# Changing a nanobody's grip on Stabilization protein, one design at a time

The target is Stabilization protein from Hyphomicrobiales; the sequence used here may be one domain of it.

Target sequence: MRLRYQKRALKPIETALTFVAHRSPQGAAHIEASLSAAIGLISRHPHCGRKTPIPGVRRFYLTPYPYFFNYFAGEEEIVVQRFRHAARKPLSFEAR

Starting nanobody (binder): EVQLVESGGGLVQAGGSLRLSCVASGISSLSKFMAWYRQPPGNERDWVATIINERTFYADSVKGRFTVSRDNAKNTLYLQMNSLEPEDTATYYCWDLLRNIWGQGTLVTVSS

Predicted starting complex, target first:
């Protein structure tokens, strides 16, 4: 099973980890470990994430940390597509 | 088949310095997200330092004494360890965060 990251996933990961690391380097290290463990798990069990409305795309929450990522679970590859803060809402959708 | 191989460990007196290397093979370039961990004898693996692109972050216990760097031309991650203390005795591992790949480790022993 091949693992690939889209550019739109990598930049948010870098930004989030750097932001947390400035405030708590050990806290960032815990999130790094959680993310890496999640990647290992989906590589062995591609369907363990929550289904999304998009076929083949699943969501994995980094509980207890407030982050999630979307990934495509293909037959020959896993593609990490999106990484976001779990409490964040789209501004264009949320008029309030 | 990405593999990480650490080297440069050994026996060193307290106050001394040591540079560890982690050579990556099976890839064209080092991951942007790399880290060093260490496992003291009989204990759990502890985080030491992380490098994200060119930014570095350190555990409080090593900050100011340890420095992470990389040489992308050689696919090598380094850990420069200065002012070593007996508490730094451990097997040191490099880690590719995004691939979740660990090296086999290199033993550092700091004698008092």

Every structure and every outcome below is computed, not measured, so read each effect on binding as a model's prediction. Residues are numbered sequentially along each chain.

1. The first design pairs two substitutions in the binder: R to L at position 55, in the second binding loop (CDR2), and L to H at position 97, in the third (CDR3). R55 packs against the target's T18 and hydrogen-bonds to its H22. L97 rests on the target's E32, while its backbone hydrogen-bonds to S36. The pair scores far below the starting nanobody, which remains the baseline. The model finds no placement it trusts, so there are no new contacts to read. Histidine is more polar than leucine, and leucine cannot replace arginine's hydrogen bond; either change could be to blame.

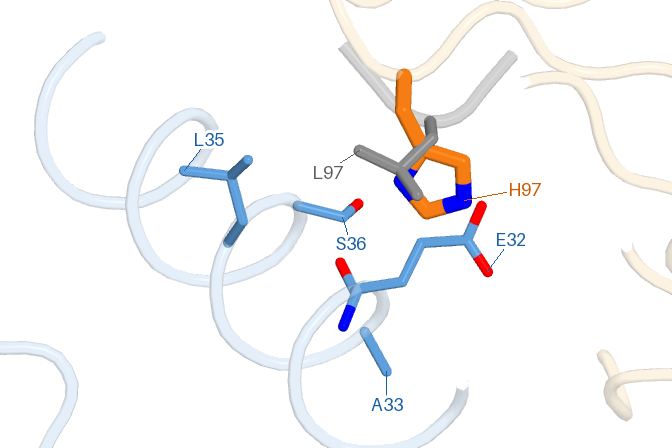
L to H at position 97, near the target's E32, A33, L35 and S36, with the old side chain in gray, the new one in orange and the target's residues in blue. Here and below, any dashes link polar atoms that lie close in one sampled model; the text follows the consensus of the predictions, so the two can differ.

2. Next comes T to Y at position 50, in CDR2. The binder's T50 is a small residue that both touches the target's E32 and hydrogen-bonds to it. The substitution is expected to reduce affinity sharply, and the baseline is unchanged. No reliable pose emerges for Y50. Tyrosine could still form a hydrogen bond, so the likelier problem is its size: a bulky ring where a small side chain sat.

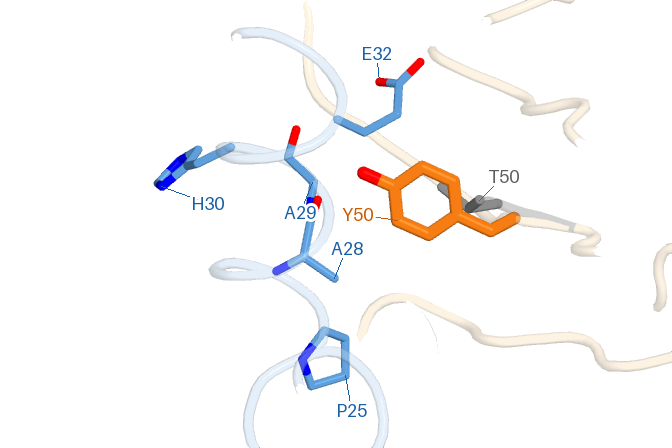
T to Y at position 50, near the target's P25, A28, A29, H30 and E32.

3. This design makes the substitution L to P at position 98, in CDR3. The binder's L98 packs on the target's Y5, and its backbone hydrogen-bonds to the same residue. The result is a large predicted loss, and the baseline stands. The modelled complex is too uncertain to show what P98 would touch. Proline is smaller than leucine and stiffens the backbone, which probably suits this spot poorly.

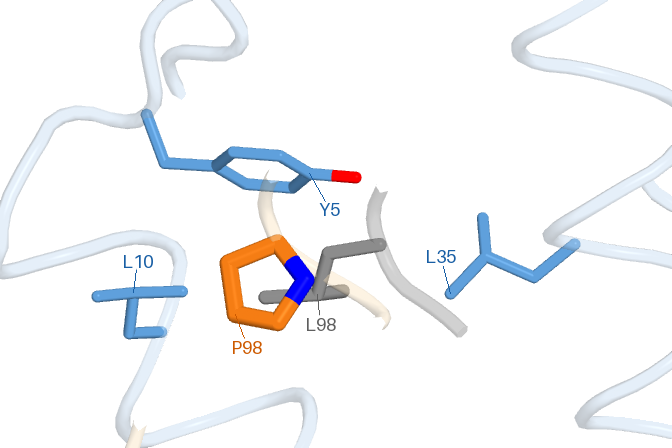
L to P at position 98, near the target's Y5, L10 and L35.

4. The same position now goes from L to Y, trading a greasy side chain for a larger aromatic one. What is at stake is again L98's packing and backbone hydrogen bond, both with the target's Y5. The design is inferior by the score, though not drastically so, and it is not carried forward. Y98 still packs on the target's Y5 and adds L10, but the backbone hydrogen bond is gone. Nearby, the binder's L97 moves from the target's E32 to L35, and N100 picks up I39. Tyrosine's bulk may be what disturbs the loop.

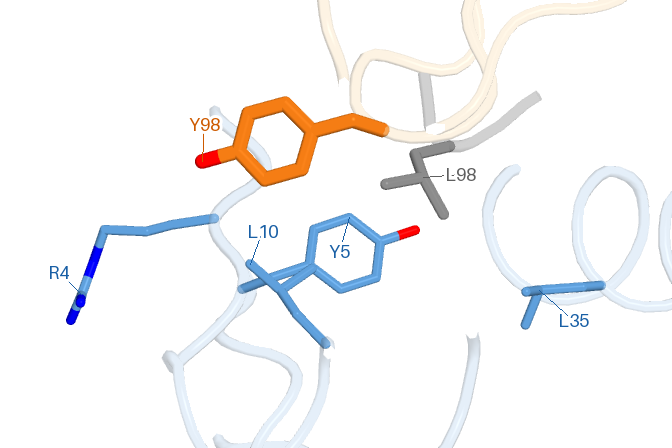
L to Y at position 98, near the target's R4, Y5, L10 and L35.

5. L to A at position 98 trims the side chain instead. Alanine has a backbone much like leucine's, so this mostly asks what the side chain that packs on the target's Y5 is worth. The answer is computed to be strongly unfavorable, and the baseline is kept. No dependable pose is available for A98. Alanine is greasy but short, so the loss of hydrophobic bulk is a reasonable suspect.

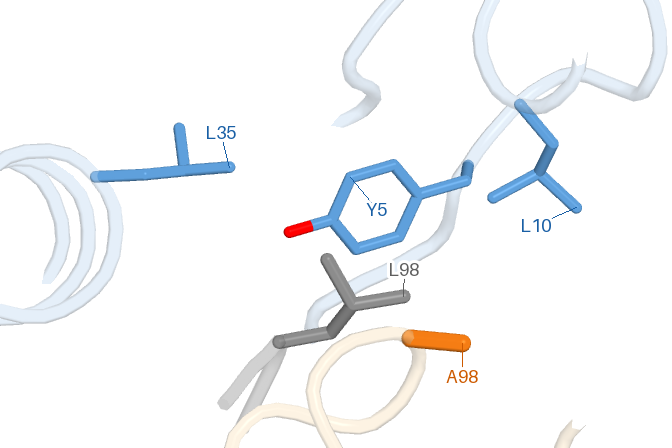
L to A at position 98, near the target's Y5, L10 and L35.

6. Here the substitution is I to L at position 52, in CDR2. The binder's I52 packs on the target's E14 and L17. The design scores above the baseline and replaces it, so L52 is carried forward. L52 itself keeps only L17, but the binder's N53 now packs on the target's E14 and L98 reaches L10, while F33 lets go of L17. Isoleucine and leucine are equally greasy and differ only in branching, so a better fit of shape is the likely reason.

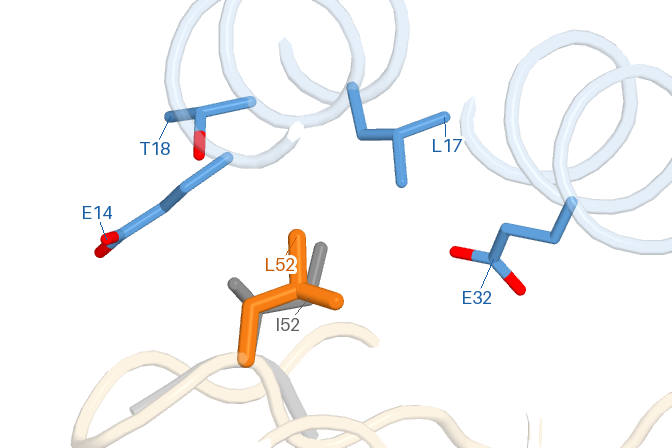
I to L at position 52, near the target's E14, L17, T18 and E32.

7. Position 52 is changed again, from L to F. In the current baseline, the binder's L52 packs on the target's L17. Phenylalanine brings a steep predicted loss, and L52 stays. The model cannot place F52 with confidence. The ring is hydrophobic too, so greasiness alone is not enough; its larger size is probably the difficulty.

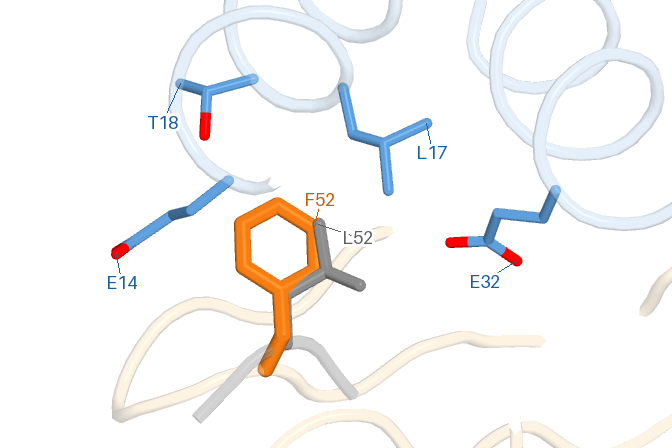
L to F at position 52, near the target's E14, L17, T18 and E32.

8. Two aromatic residues change together: F to I at position 33, in CDR1, and W to R at position 95, in CDR3. The binder's F33 packs on the target's L10, I13 and E14, and W95 on its E32 and S36. This design is far inferior by the score, leaving the baseline as it was. No trustworthy pose remains to compare. Arginine's positive charge might have suited the target's negative E32, but losing two broad aromatic surfaces at once plausibly costs more. The shares of blame cannot be separated.

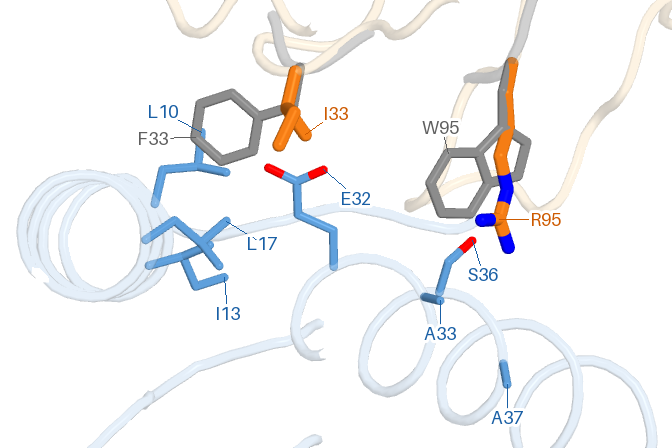
F to I at position 33 and W to R at position 95, laid onto the earlier pose, near the target's L10, I13, L17, E32, A33, S36 and A37.

9. F to G at position 57, in CDR2, removes an entire side chain. The binder's F57 packs on the target's T18 and A21. The design is expected to reduce affinity greatly, and F57 is retained. The predicted pose is not firm enough to interpret. Glycine has no side chain with which to cover the target's surface, which would account for the drop.

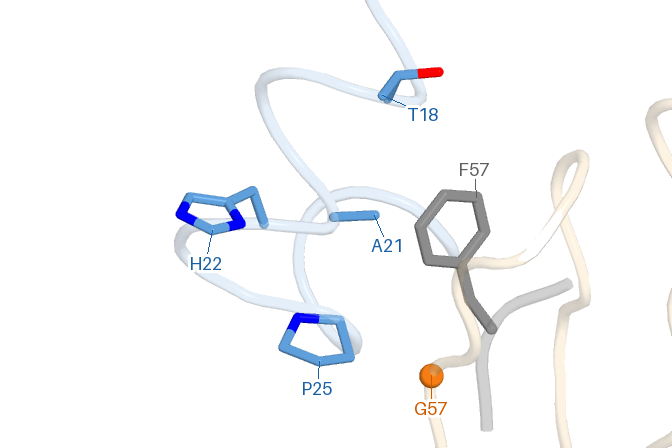
F to G at position 57, near the target's T18, A21, H22 and P25.

10. This design combines R to D at position 55 with D to E at position 96, in CDR3. In the current baseline, the binder's R55 packs on the target's T18, and D96 has no steady contact with the target. Together they are computed to be favorable, and both enter the new baseline. Yet D55 only grazes T18, and E96 still touches nothing consistently. The contacts do not explain the gain, and this design cannot say which substitution supplies it.

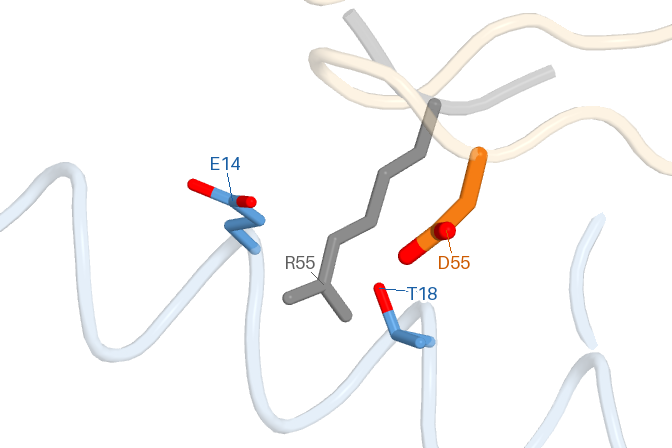
R to D at position 55, near the target's E14 and T18.

11. F to L at position 57 is joined by L to P at position 97. The binder's F57 now packs on the target's A21 and H22, and L97 on its E32 and L35. The combination scores far below the baseline, which does not change. Neither new residue can be placed reliably. Leucine lacks phenylalanine's ring and proline is smaller than leucine, so hydrophobic contact may be lost at both sites, in unknown proportions.

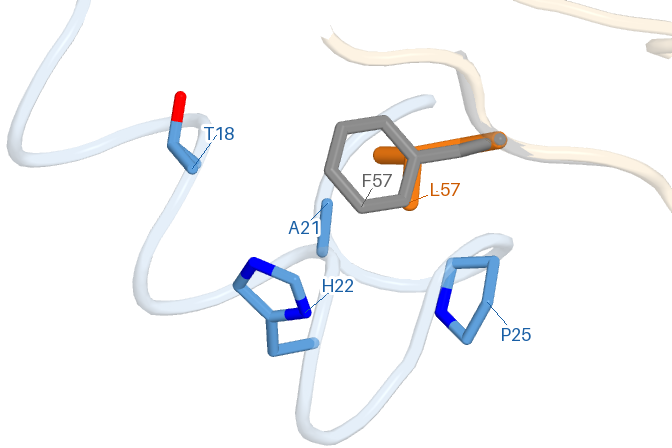
F to L at position 57, laid onto the earlier pose, near the target's T18, A21, H22 and P25.

12. The substitution is N to Y at position 53, in CDR2. The binder's N53 packs on the target's E14 and hydrogen-bonds to it. Tyrosine is superior by the score, and Y53 joins the baseline. It gives up the hydrogen bond but keeps packing on E14, where L52 now packs too. F33 regains the target's L10, while F57 loses H22 and N100 loses its packing on S36. D55 also sits near E14, negative beside negative. Tyrosine's larger surface may outweigh the lost hydrogen bond.

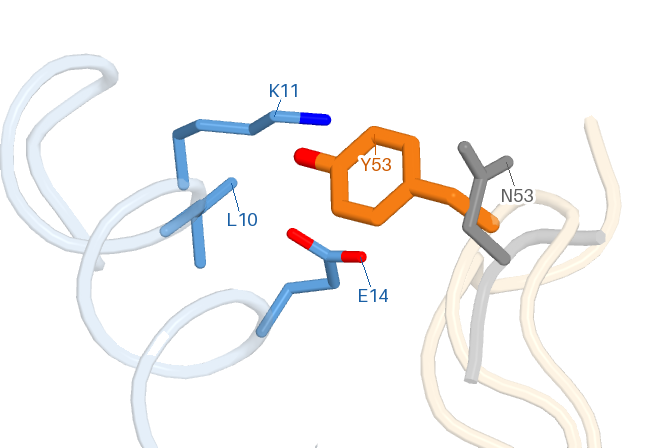
N to Y at position 53, near the target's L10, K11 and E14.

13. E to D at position 96 restores the starting residue there. The binder's E96 has no steady contact with the target, and aspartate keeps its charge on a shorter side chain. Even so, there is a large predicted loss, and E96 stays. D96 touches nothing steadily either; elsewhere, the binder's N100 gains packing on the target's S36 and F33 drops L10. These small shifts do not explain so big an effect. The result does suggest that E96 matters in this background.

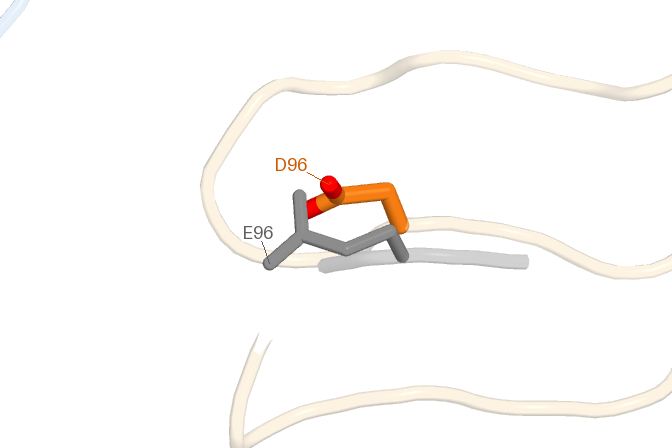
E to D at position 96, where no target residue is close enough to be drawn.

14. Now D to N at position 55 is paired with L to S at position 97. The binder's D55 packs on the target's T18 with its charge near that of E14, and L97 packs on E32 and L35. The pair is computed to be highly unfavorable and is set aside. No confident contacts can be read for either residue. Serine is small and polar where leucine was greasy, a likely weakness, but this design alone cannot assign the cause.

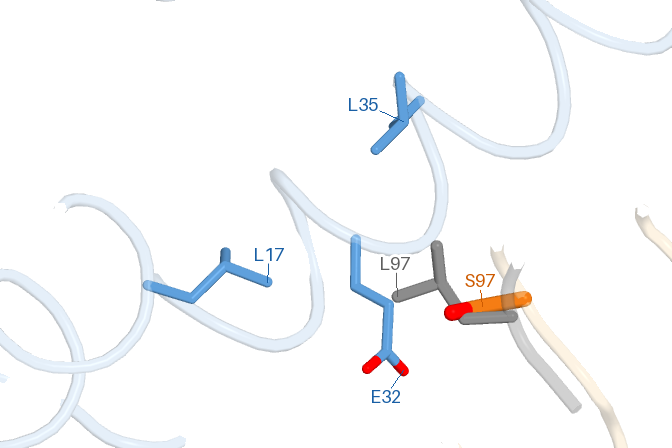
L to S at position 97, from the design that also has D to N at position 55, near the target's L17, E32 and L35.

15. L to S at position 97 is tried alone, with D55 left in place. The contacts at risk are those of the binder's L97 with the target's E32 and L35. The score again falls far below the baseline, so L97 remains. The pose is once more unreliable. This single substitution is enough to produce a large predicted loss, consistent with a need for hydrophobic bulk here.

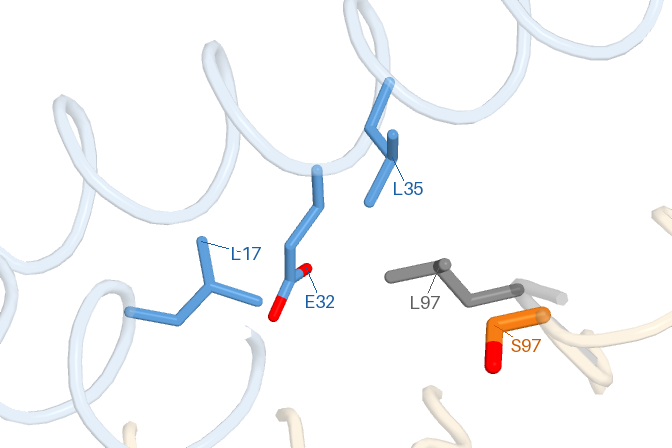
L to S at position 97 alone, laid onto the earlier pose, near the target's L17, E32 and L35.

16. The other half of that pair, D to N at position 55, is also tried alone. The binder's D55 packs on the target's T18 and places its negative charge near E14. Asparagine scores level with the baseline, so D55 is kept. N55 still packs on T18 and now hydrogen-bonds to E14. Removing a like charge and gaining a hydrogen bond might be expected to help, but the contacts do not show why the score barely moves.

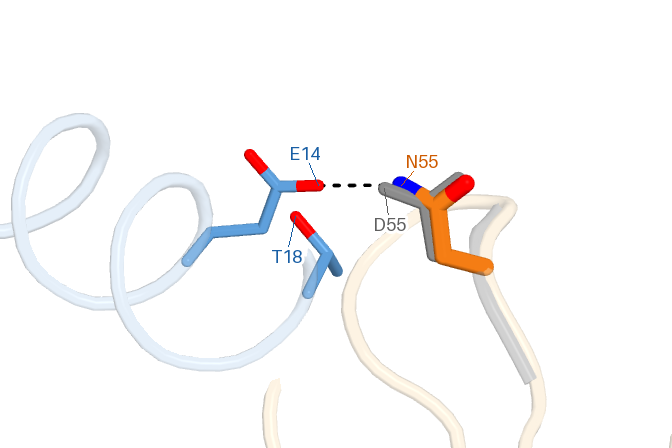
D to N at position 55, near the target's E14 and T18.

17. L to S at position 52 swaps a greasy side chain for a small polar one. The binder's L52 packs on the target's E14 and L17. The design is expected to reduce affinity severely, and the baseline holds. S52 packs on and hydrogen-bonds to T18 instead, and the whole pose shifts: F33 trades the target's L10 and I13 for L17 and E32, Y37 hydrogen-bonds to E32, and T50 loses its packing there. The new hydrogen bonds apparently do not repay the lost hydrophobic contact.

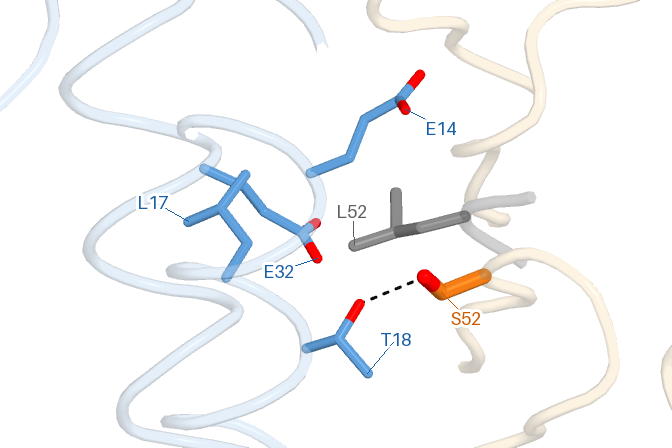
L to S at position 52, near the target's E14, L17, T18 and E32.

The best design overall is the one reached in paragraph 12. It carries L52, Y53, D55 and E96, and scores far above the starting nanobody, with a confidently predicted interface.

Best design: EVQLVESGGGLVQAGGSLRLSCVASGISSLSKFMAWYRQPPGNERDWVATILYEDTFYADSVKGRFTVSRDNAKNTLYLQMNSLEPEDTATYYCWELLRNIWGQGTLVTVSS

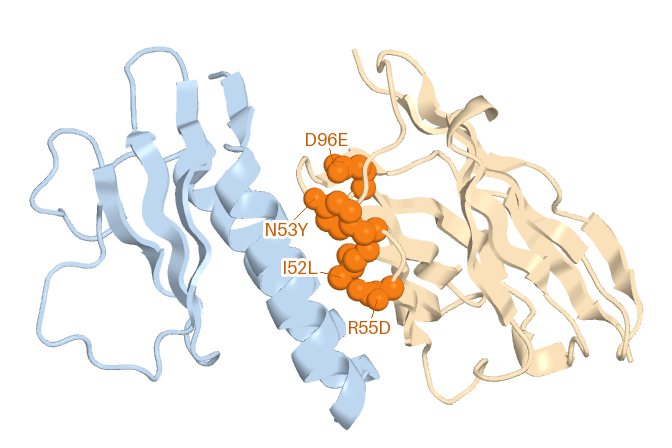
The whole final complex, with the target in pale blue, the binder in pale orange and the side chains that differ from the start as orange spheres.

What does this target want from a binder? The predictions favor a largely hydrophobic surface laid against its helices, with a few well-placed polar contacts. In CDR3, leucine is favored at 97 and 98. Serine alone fails at 97, while histidine and proline failed there only in company. At 98, alanine and proline fare far worse and tyrosine plainly worse, so both greasiness and size seem to count.

In CDR2, position 52 favors leucine over isoleucine, and strongly over phenylalanine or serine. Position 50 favors small, polar threonine over bulky tyrosine, and position 53 favors tyrosine over asparagine. Position 57 calls for a substantial side chain: glycine fails alone, whereas leucine's failure is shared with a change at 97. Position 55 is more forgiving, with aspartate and asparagine level; leucine there was tried only in a failing pair.

Aromatic residues at 33 and 95 look worth keeping, though they were changed only together. Glutamate at 96 is favored over aspartate for reasons the contacts do not reveal, a reminder that a residue can matter without touching the target. W47, R99 and N100 also make predicted contacts, but no substitution tests them. The predictions advise against shrinking the leucines, crowding position 50, or giving up hydrophobic packing for a new hydrogen bond.